The surface this nanobody covered was a stretch of β-strand with helices and loops on either side, on a bacterial GIY-YIG nuclease family protein (possibly just one domain of it). All structures and binding effects described here were computed, and none was measured.

Target sequence: MSKSTVTYLIHFERPIGNPDNPRGQAQHYIGCATGGHEGFRRRIEEHRKGAGARIMAFVTQTGISWDVVRTWEGTDFQIEKRLKAIHKAKRVCPICSQKKGDK

Starting nanobody: QVQLVESGGGLVQPGRSLRLSCAASGYFSGYFPMAWYRQAPGKQRELVASIRSSGRTYYADSVKGRFTISRDNGKNTVYLQMNSLKPEDTAVYYCNVFYSDYWGQGTQVTVSS

The two are predicted to dock like this:
């Protein structure tokens, strides 16, 4: 339990990157934390304080709000690797993948 | 484990107010979107209100103007202020981590003359 891994998907309220280059924009971050739920909480606090990943520090420093919108619990980093390798963040984000007319 | 605990339900007369609270375990920090749903007997569960970490809110048309969702991230708590209650608001109210399968046990709200 205390050694489980939490992979998480963060959605930014606004995309980051050059607005004139849609391919260079990002609106999600996928991260992974060890140490179970407590490790996850500490990692999220690091992102909030700008002490986490560079992209998250940038998002936080620019005043862009973000939510953790999905988590996966497991014993390894396979989920994070698969999601990053195939660029599936938008497809697995419940905000971005909602059907037209559901909201 | 992870827990959501609702409180504040009860029996009230039409026109009165109630305030529901949802205490979330520390795993659900103030960076998760949160929602209130309700389910009346014989009806499908419906979304009442939601709130993002930014403070952005959504309200069902049936409660807009009467209900207010808010959060206190320091206490890891979400609130639903319900004003001008009607008999049609009678339901079990559930706290939910929005877009997830994490639900509270529910708190009963009964509006009856």
């Amino acid at each position: 339990m205390s050694k489980s891994t939490v992979t998480y998907l963060i959605h930014f309220e606004r995309p980051i990157g050059n607005p004139d280059n849609p391919r260079g924009q990002a609106q999600h971050y996928i991260g992974c934390a060890t140490g179970g739920h407590e490790g996850f909480r500490r990692r999220i606090e690091e992102h909030r304080k700008g002490a986490g990943a560079r992209i998250m520090a940038f998002v936080t420093q620019t005043g862009i709000s973000w939510d953790v919108v999905r988590t996966w619990e497991g014993t390894d980093f396979q989920i994070e690797k698969r999601l990053k390798a195939i660029h599936k963040a938008k497809r697995v984000c419940p905000i971005c993948s909602q059907k037209k007319g559901d909201k | 484990q992870v827990q959501l605990v609702e409180s504040g339900g009860g029996l009230v007369q039409p026109g009165r107010s109630l305030r529901l609270s949802c205490a979330a375990s520390g795993y659900f920090s103030g960076y998760f979107p949160m929602a209130w749903y309700r389910q009346a007997p014989g009806k499908q569960r419906e979304l009442v209100a939601s709130i993002r970490s930014s403070g952005r809110t959504y309200y069902a048309d049936s409660v807009k103007g009467r209900f207010t969702i808010s959060r206190d991230n320091g206490k890891n708590t979400v609130y639903l202020q319900m004003n001008s209650l009607k008999p049609e608001d009678t339901a079990v109210y559930y706290c939910n981590v929005f877009y997830s399968d994490y639900w509270g046990q529910g708190t009963q709200v009964t509006v009856s003359s």

Numbering runs sequentially along each chain, without an antibody scheme. Each round altered the nanobody and was compared with the current lead, initially the starting design.

Round 1 tried Tyr31→Asn in CDR1. The tyrosine had packed against the target's Ile44, Arg48 and Trp66, hydrogen-bonded to Arg48 and paired backbones with Val68. Predicted binding was essentially unchanged, so the lead stayed. Asparagine gave up Ile44 but kept the rest and added a hydrogen bond to Trp66's backbone, apparently an even trade.

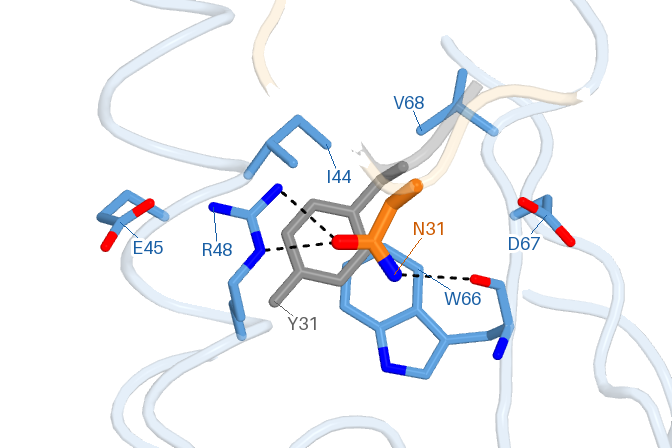
Tyr31→Asn near the target's Arg48, Trp66 and Val68, with the old side chain gray, the new one orange and target residues blue. These views use one predicted model apiece and draw its polar contacts as dashes; the description keeps to bonds found in a majority of the models.

Round 2 combined Tyr27→Trp + Ser29→Lys + Arg52→Met + Tyr99→Met. On the target, Tyr27 had contacted His37, Phe40 and Thr71, Ser29 had grazed Ile44, Arg52 had touched Ile95 and salt-bridged Glu13, and Tyr99 had contacted Pro94, Ile95 and Gln98. The set was predicted to impair binding severely. No reliable pose emerged, and although methionine cannot form that salt bridge, no single change could be blamed.

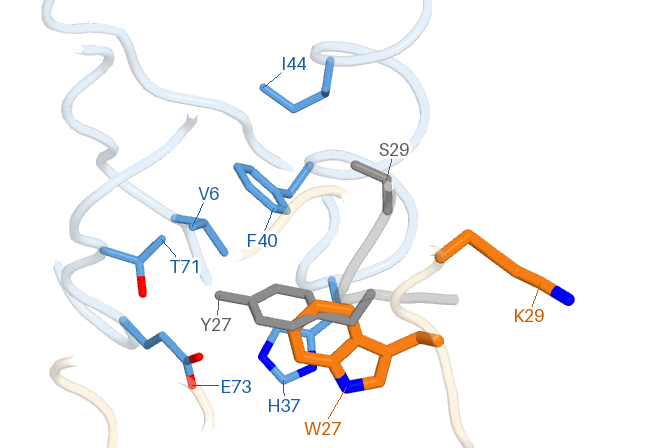
Tyr27→Trp + Ser29→Lys near the target's His37, Phe40, Ile44 and Thr71.

Round 3 tested Tyr27→Leu + Tyr99→Phe, replacing tyrosines that hydrogen-bonded to the target's Thr71 and Gln98, respectively. This variant was predicted to bind worse. Both replacements packed against the old partners, and leucine also reached the target's Val6, but both hydrogen bonds vanished. Packing alone may not have compensated.

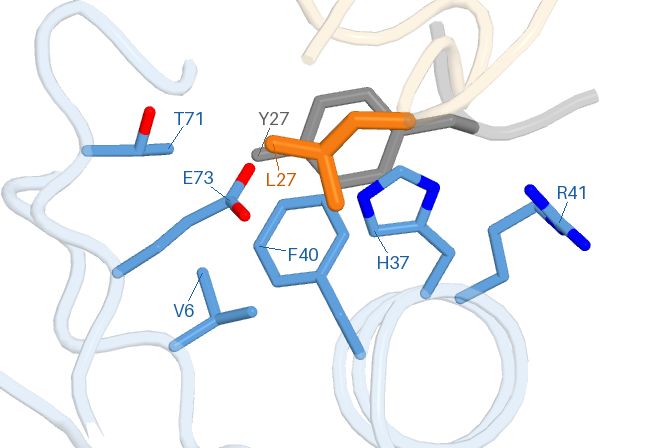
Tyr27→Leu among the target's Val6, His37, Phe40 and Thr71.

Round 4 brought Tyr31→Trp + Ser53→Val + Tyr58→Trp + Tyr99→Leu. Ser53, in CDR2, had hydrogen-bonded to the target's Asp67 and Trp66 backbone, Tyr58 had rested on the target's Lys103, and the other tyrosines sat as before. The combination was computed to be unfavorable. Trp31 packed against the target's Arg41 and Ile44 without bonding to Arg48, Val53 lost serine's side-chain bonds, Trp58 made little contact and Leu99 kept only the target's Pro94. The lost polar contacts were a plausible shared cause.

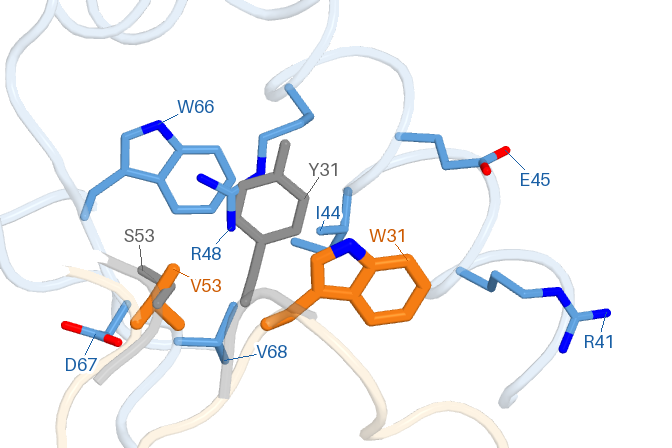
Tyr31→Trp + Ser53→Val near the target's Ile44, Arg48, Trp66 and Asp67.

Round 5 made Tyr99→Gly alone, removing the CDR3 ring that lay against the target's Pro94, Ile95 and Gln98. The prediction hardly moved, and the change was not kept. Glycine only brushed the target, but the nanobody's Pro33, Tyr58 and Phe98 picked up packing, which perhaps made the ring dispensable.

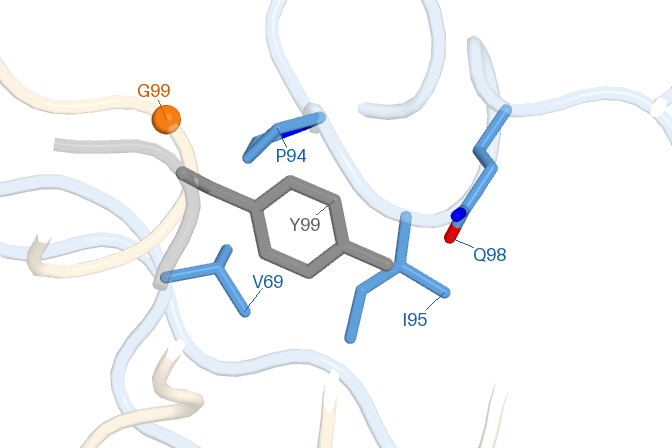
Tyr99→Gly near the target's Pro94, Ile95 and Gln98.

Round 6 paired Tyr31→Thr + Tyr99→Glu, at the tyrosines facing the target's Arg48 and Pro94. The pair was predicted to diminish binding. The pose shifted, threonine touched Arg48 without hydrogen-bonding to it, and glutamate retained only Pro94. Either the missing bond or a charge beside a nonpolar patch could have been responsible.

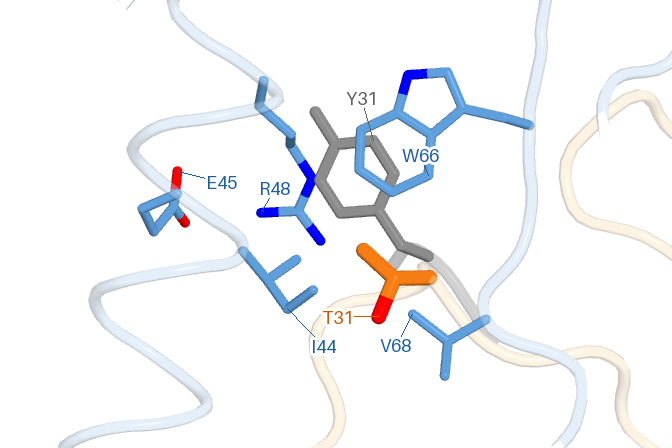
Tyr31→Thr beside the target's Arg48, Trp66 and Val68.

Round 7 was Tyr27→Gln, at the CDR1 ring that packed against the target's His37 and Phe40 and hydrogen-bonded to Thr71. The variant was predicted to bind far more weakly, and it had no dependable pose. Glutamine can hydrogen-bond but offers no aromatic face, so the site probably needed tyrosine's packing and polarity together.

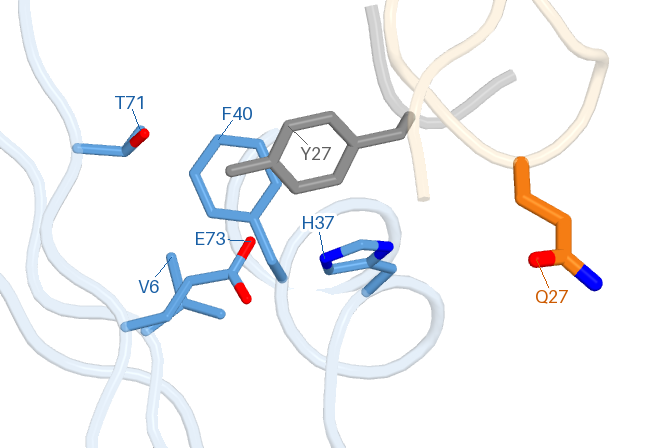
Tyr27→Gln, overlaid on the earlier pose, near the target's His37, Phe40 and Thr71.

Round 8 introduced Ser53→Leu, where the serine bonded to the target's Asp67 and Trp66 backbone. This was computed to be strongly unfavorable, and the model could not place the nanobody with confidence. Leucine lacks a hydroxyl and likely crowded a tight, polar spot.

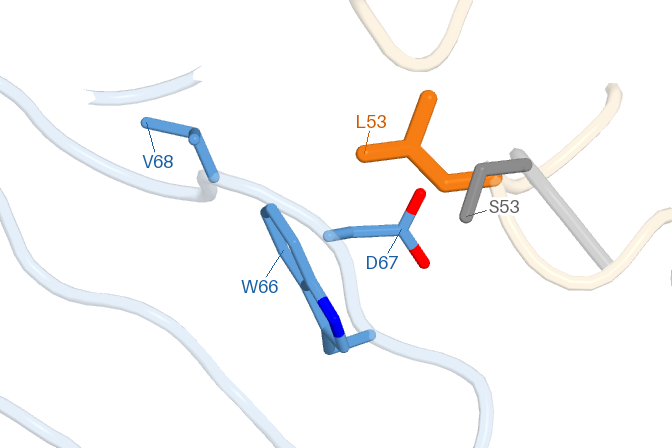
Ser53→Leu, overlaid on the earlier pose, beside the target's Trp66 and Asp67.

Round 9 tried Tyr31→Asn + Phe98→Gly. Tyr31 still lay against the target's Ile44, Arg48 and Trp66, while Phe98 in CDR3 only grazed its Lys103. The pair was predicted to improve binding and became the current lead. Asn31 bonded as in round 1, and Gly98 lay lightly against the target's strand from Val68 to Arg70. Since Asn31 alone had been neutral, losing the phenylalanine seemed to make the difference in this background, perhaps by letting CDR3 settle.

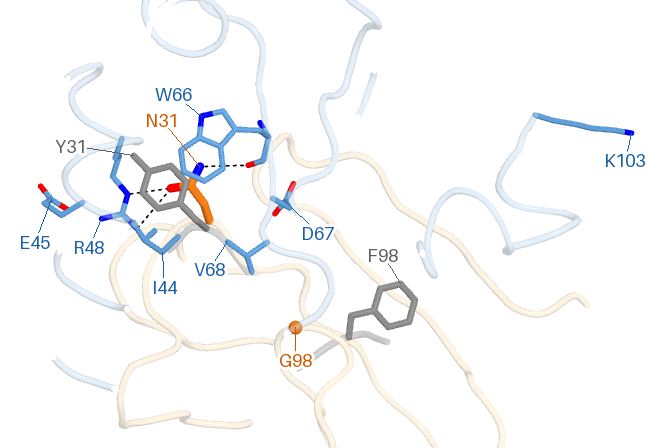
Tyr31→Asn + Phe98→Gly with the target's Arg48, Trp66, Val68 and Lys103.

Round 10 tested Tyr102→Lys in CDR3, where the tyrosine hydrogen-bonded to the target's Glu73. Predicted binding stayed level, and the lead was retained. Despite its opposite charge, lysine scarcely reached Glu73. The nanobody's Phe28 gained packing on the target's Phe40, Arg41 and Ile44 while Tyr27 lost Phe40, so gains and losses may have canceled.

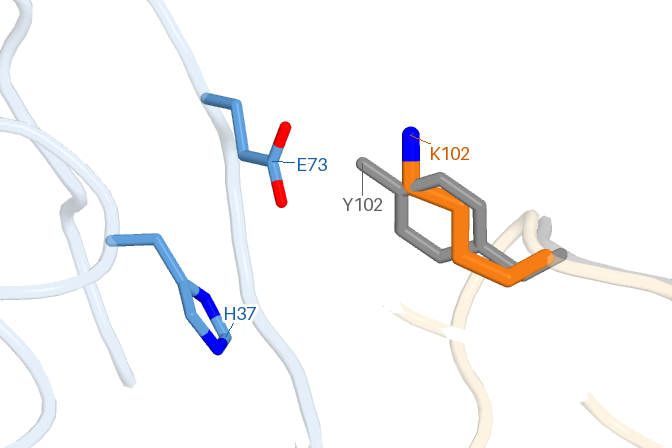
Tyr102→Lys near the target's His37 and Glu73.

Round 11 made Gly98→Leu, at the glycine skimming the target's strand. It was computed to be neutral and was not adopted. Leucine grazed the target's Lys103, as phenylalanine had. Glycine itself therefore seemed inessential at this stage, and the contacts did not explain why phenylalanine had fared worse.

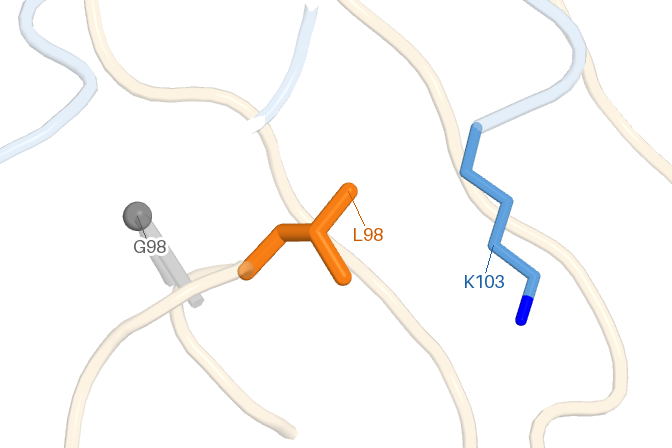
Gly98→Leu near the target's Lys103, with the old nanobody overlaid on the new pose.

Round 12 introduced Gly30→Ile, at a CDR1 residue in marginal contact with the target's Arg48. This design was predicted to bind more tightly and took over as the current lead. Isoleucine itself only brushed the target's Arg48 and Asp67. However, Phe32 gained the target's Ile44, Tyr99 gained its Val69, and Ser29 switched from a backbone to a side-chain bond with Arg48. The branched residue may have steadied the loop.

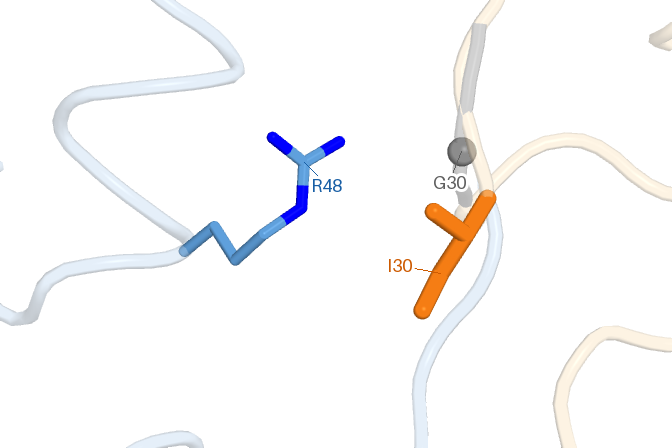
Gly30→Ile beside the target's Arg48.

Round 13 tried Thr57→Leu in CDR2, where threonine lay at the fringe of the target's Gly101 and Asp102. No real difference in binding was predicted, so threonine stayed. Leucine merely skimmed the target's Asp102 and Lys103, a charged end that probably offered it little.

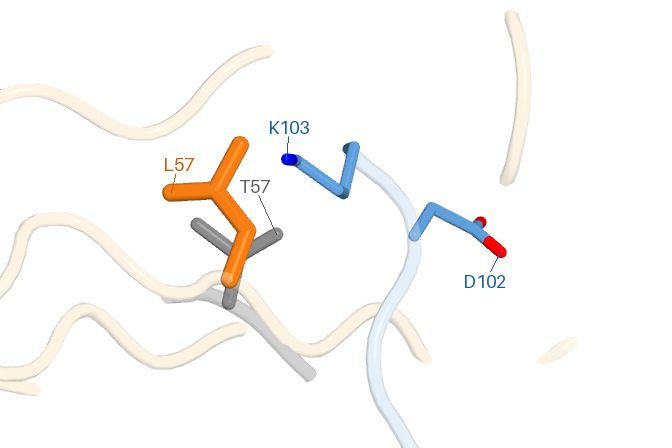
Thr57→Leu near the target's Asp102 and Lys103.

Round 14 combined Phe28→Thr + Pro33→Leu + Tyr99→Gly + Tyr102→Lys. Phe28 had no consistent partner. On the target, Pro33 had touched Asp67, Tyr99 had contacted Val69, Pro94, Ile95 and Gln98, and Tyr102 had bonded to His37 and Glu73. Together they were predicted to boost binding, and all were carried into the new lead.

Thr28 and Ile30 now bonded to the target's Arg48 through their backbones, while Lys102 remained peripheral. Leu33 packed against the target's Val69 and Pro94 and paired backbones with Val68, plausibly using the amide hydrogen that proline lacks. Gly99 paired with the target's Val69, and Gly98 with its Arg70 and Thr71. This extended strand pairing was a likely source of the gain, though no change could be credited alone.

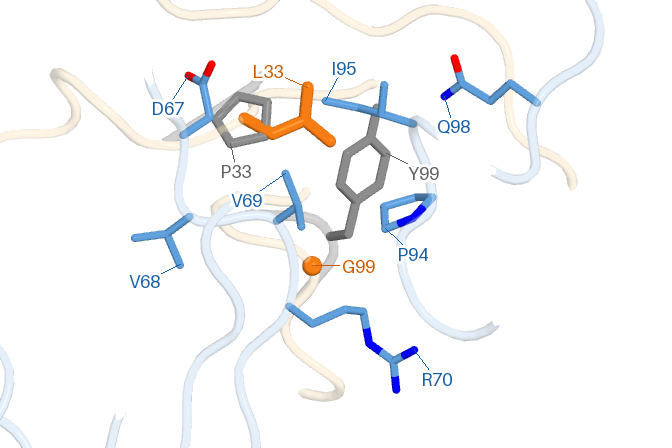
Tyr99→Gly + Pro33→Leu along the target's Val68, Val69, Arg70 and Pro94.

Round 15 paired Tyr58→Asn + Ser100→Phe. Tyr58 had packed against the target's Gln98, and Ser100 had just reached its Thr71. The computed result was a tie, leaving the lead in place. Phe100 packed against the target's His37, Phe40, Thr71 and Glu73, while Asn58 made only glancing contacts, so one may have offset the other.

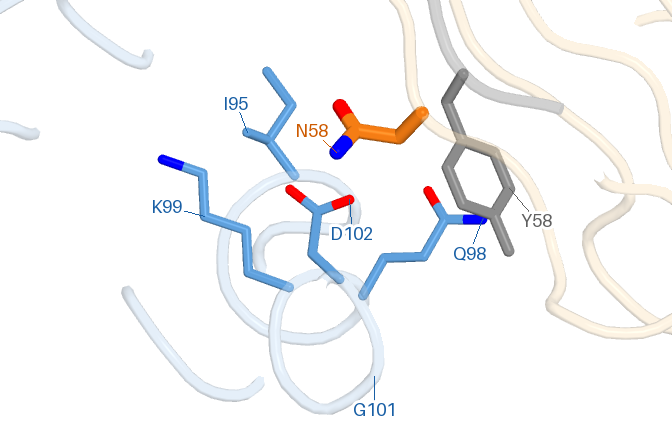
Tyr58→Asn near the target's Ile95, Gln98 and Asp102.

Round 16 tested Asn31→Ala + Phe32→Ser + Ser54→Arg + Gly99→Asn. On the target, Asn31 had bonded to Arg48 and Trp66, Phe32 had packed against Phe40, Ile44 and Val68, Ser54 had grazed Glu13 and Ser65, and Gly99 had paired with Val69. The variant was predicted to bind much worse and was dropped. Arg54 touched the target's Ser65 and Asn99 still bonded to its Val69, but Ser32 lost the hydrophobic packing, and Ala31, Thr28 and Ile30 made no hydrogen bonds to Arg48. Those CDR1 losses were the likeliest cause, though none was isolated.

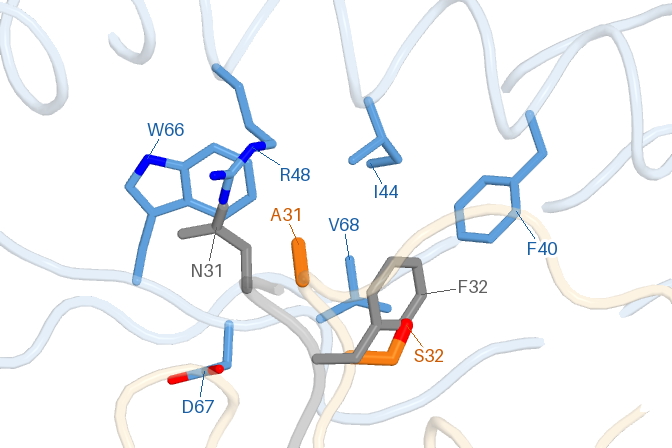
Asn31→Ala + Phe32→Ser near the target's Phe40, Ile44, Arg48 and Val68.

The best design was the round 14 lead, with a confidently modelled interface and far better predicted binding than the start. It carried Phe28→Thr + Gly30→Ile + Tyr31→Asn + Pro33→Leu + Phe98→Gly + Tyr99→Gly + Tyr102→Lys.

Its sequence: QVQLVESGGGLVQPGRSLRLSCAASGYTSINFLMAWYRQAPGKQRELVASIRSSGRTYYADSVKGRFTISRDNGKNTVYLQMNSLKPEDTAVYYCNVGGSDKWGQGTQVTVSS

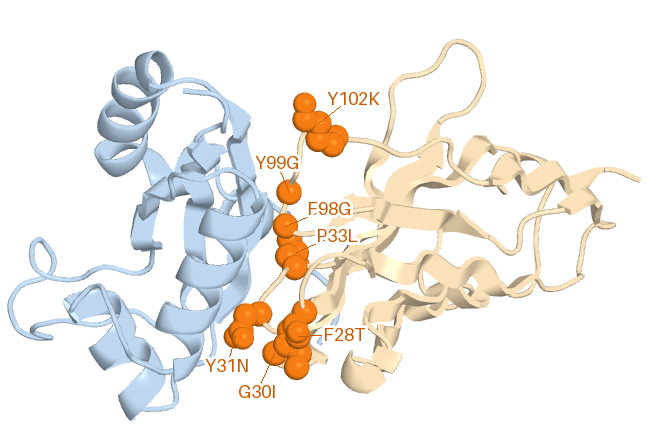
The final complex, with the target pale blue, the nanobody pale orange and side chains that differ from the start as orange spheres.

Overall, the predictions favored a binder that paired its backbone with the target's Val68 to Thr71, here through Asn31, Leu33, Gly98 and Gly99. On the helical side, they favored Tyr27 and Phe32 as aromatic partners for the target's Phe40, with Ile30 in the loop and a residue at 31 able to hydrogen-bond to the target's Arg48. In CDR2, they favored a small, polar Ser53 against the target's Asp67, and every lead kept the Arg52 and Arg56 salt bridges to its Glu13, though these were never tested alone. The clearest things to avoid were glutamine in place of the ring at 27, a bulky nonpolar residue at 53, and combinations that stripped CDR1 of both its hydrophobic packing and its hold on Arg48.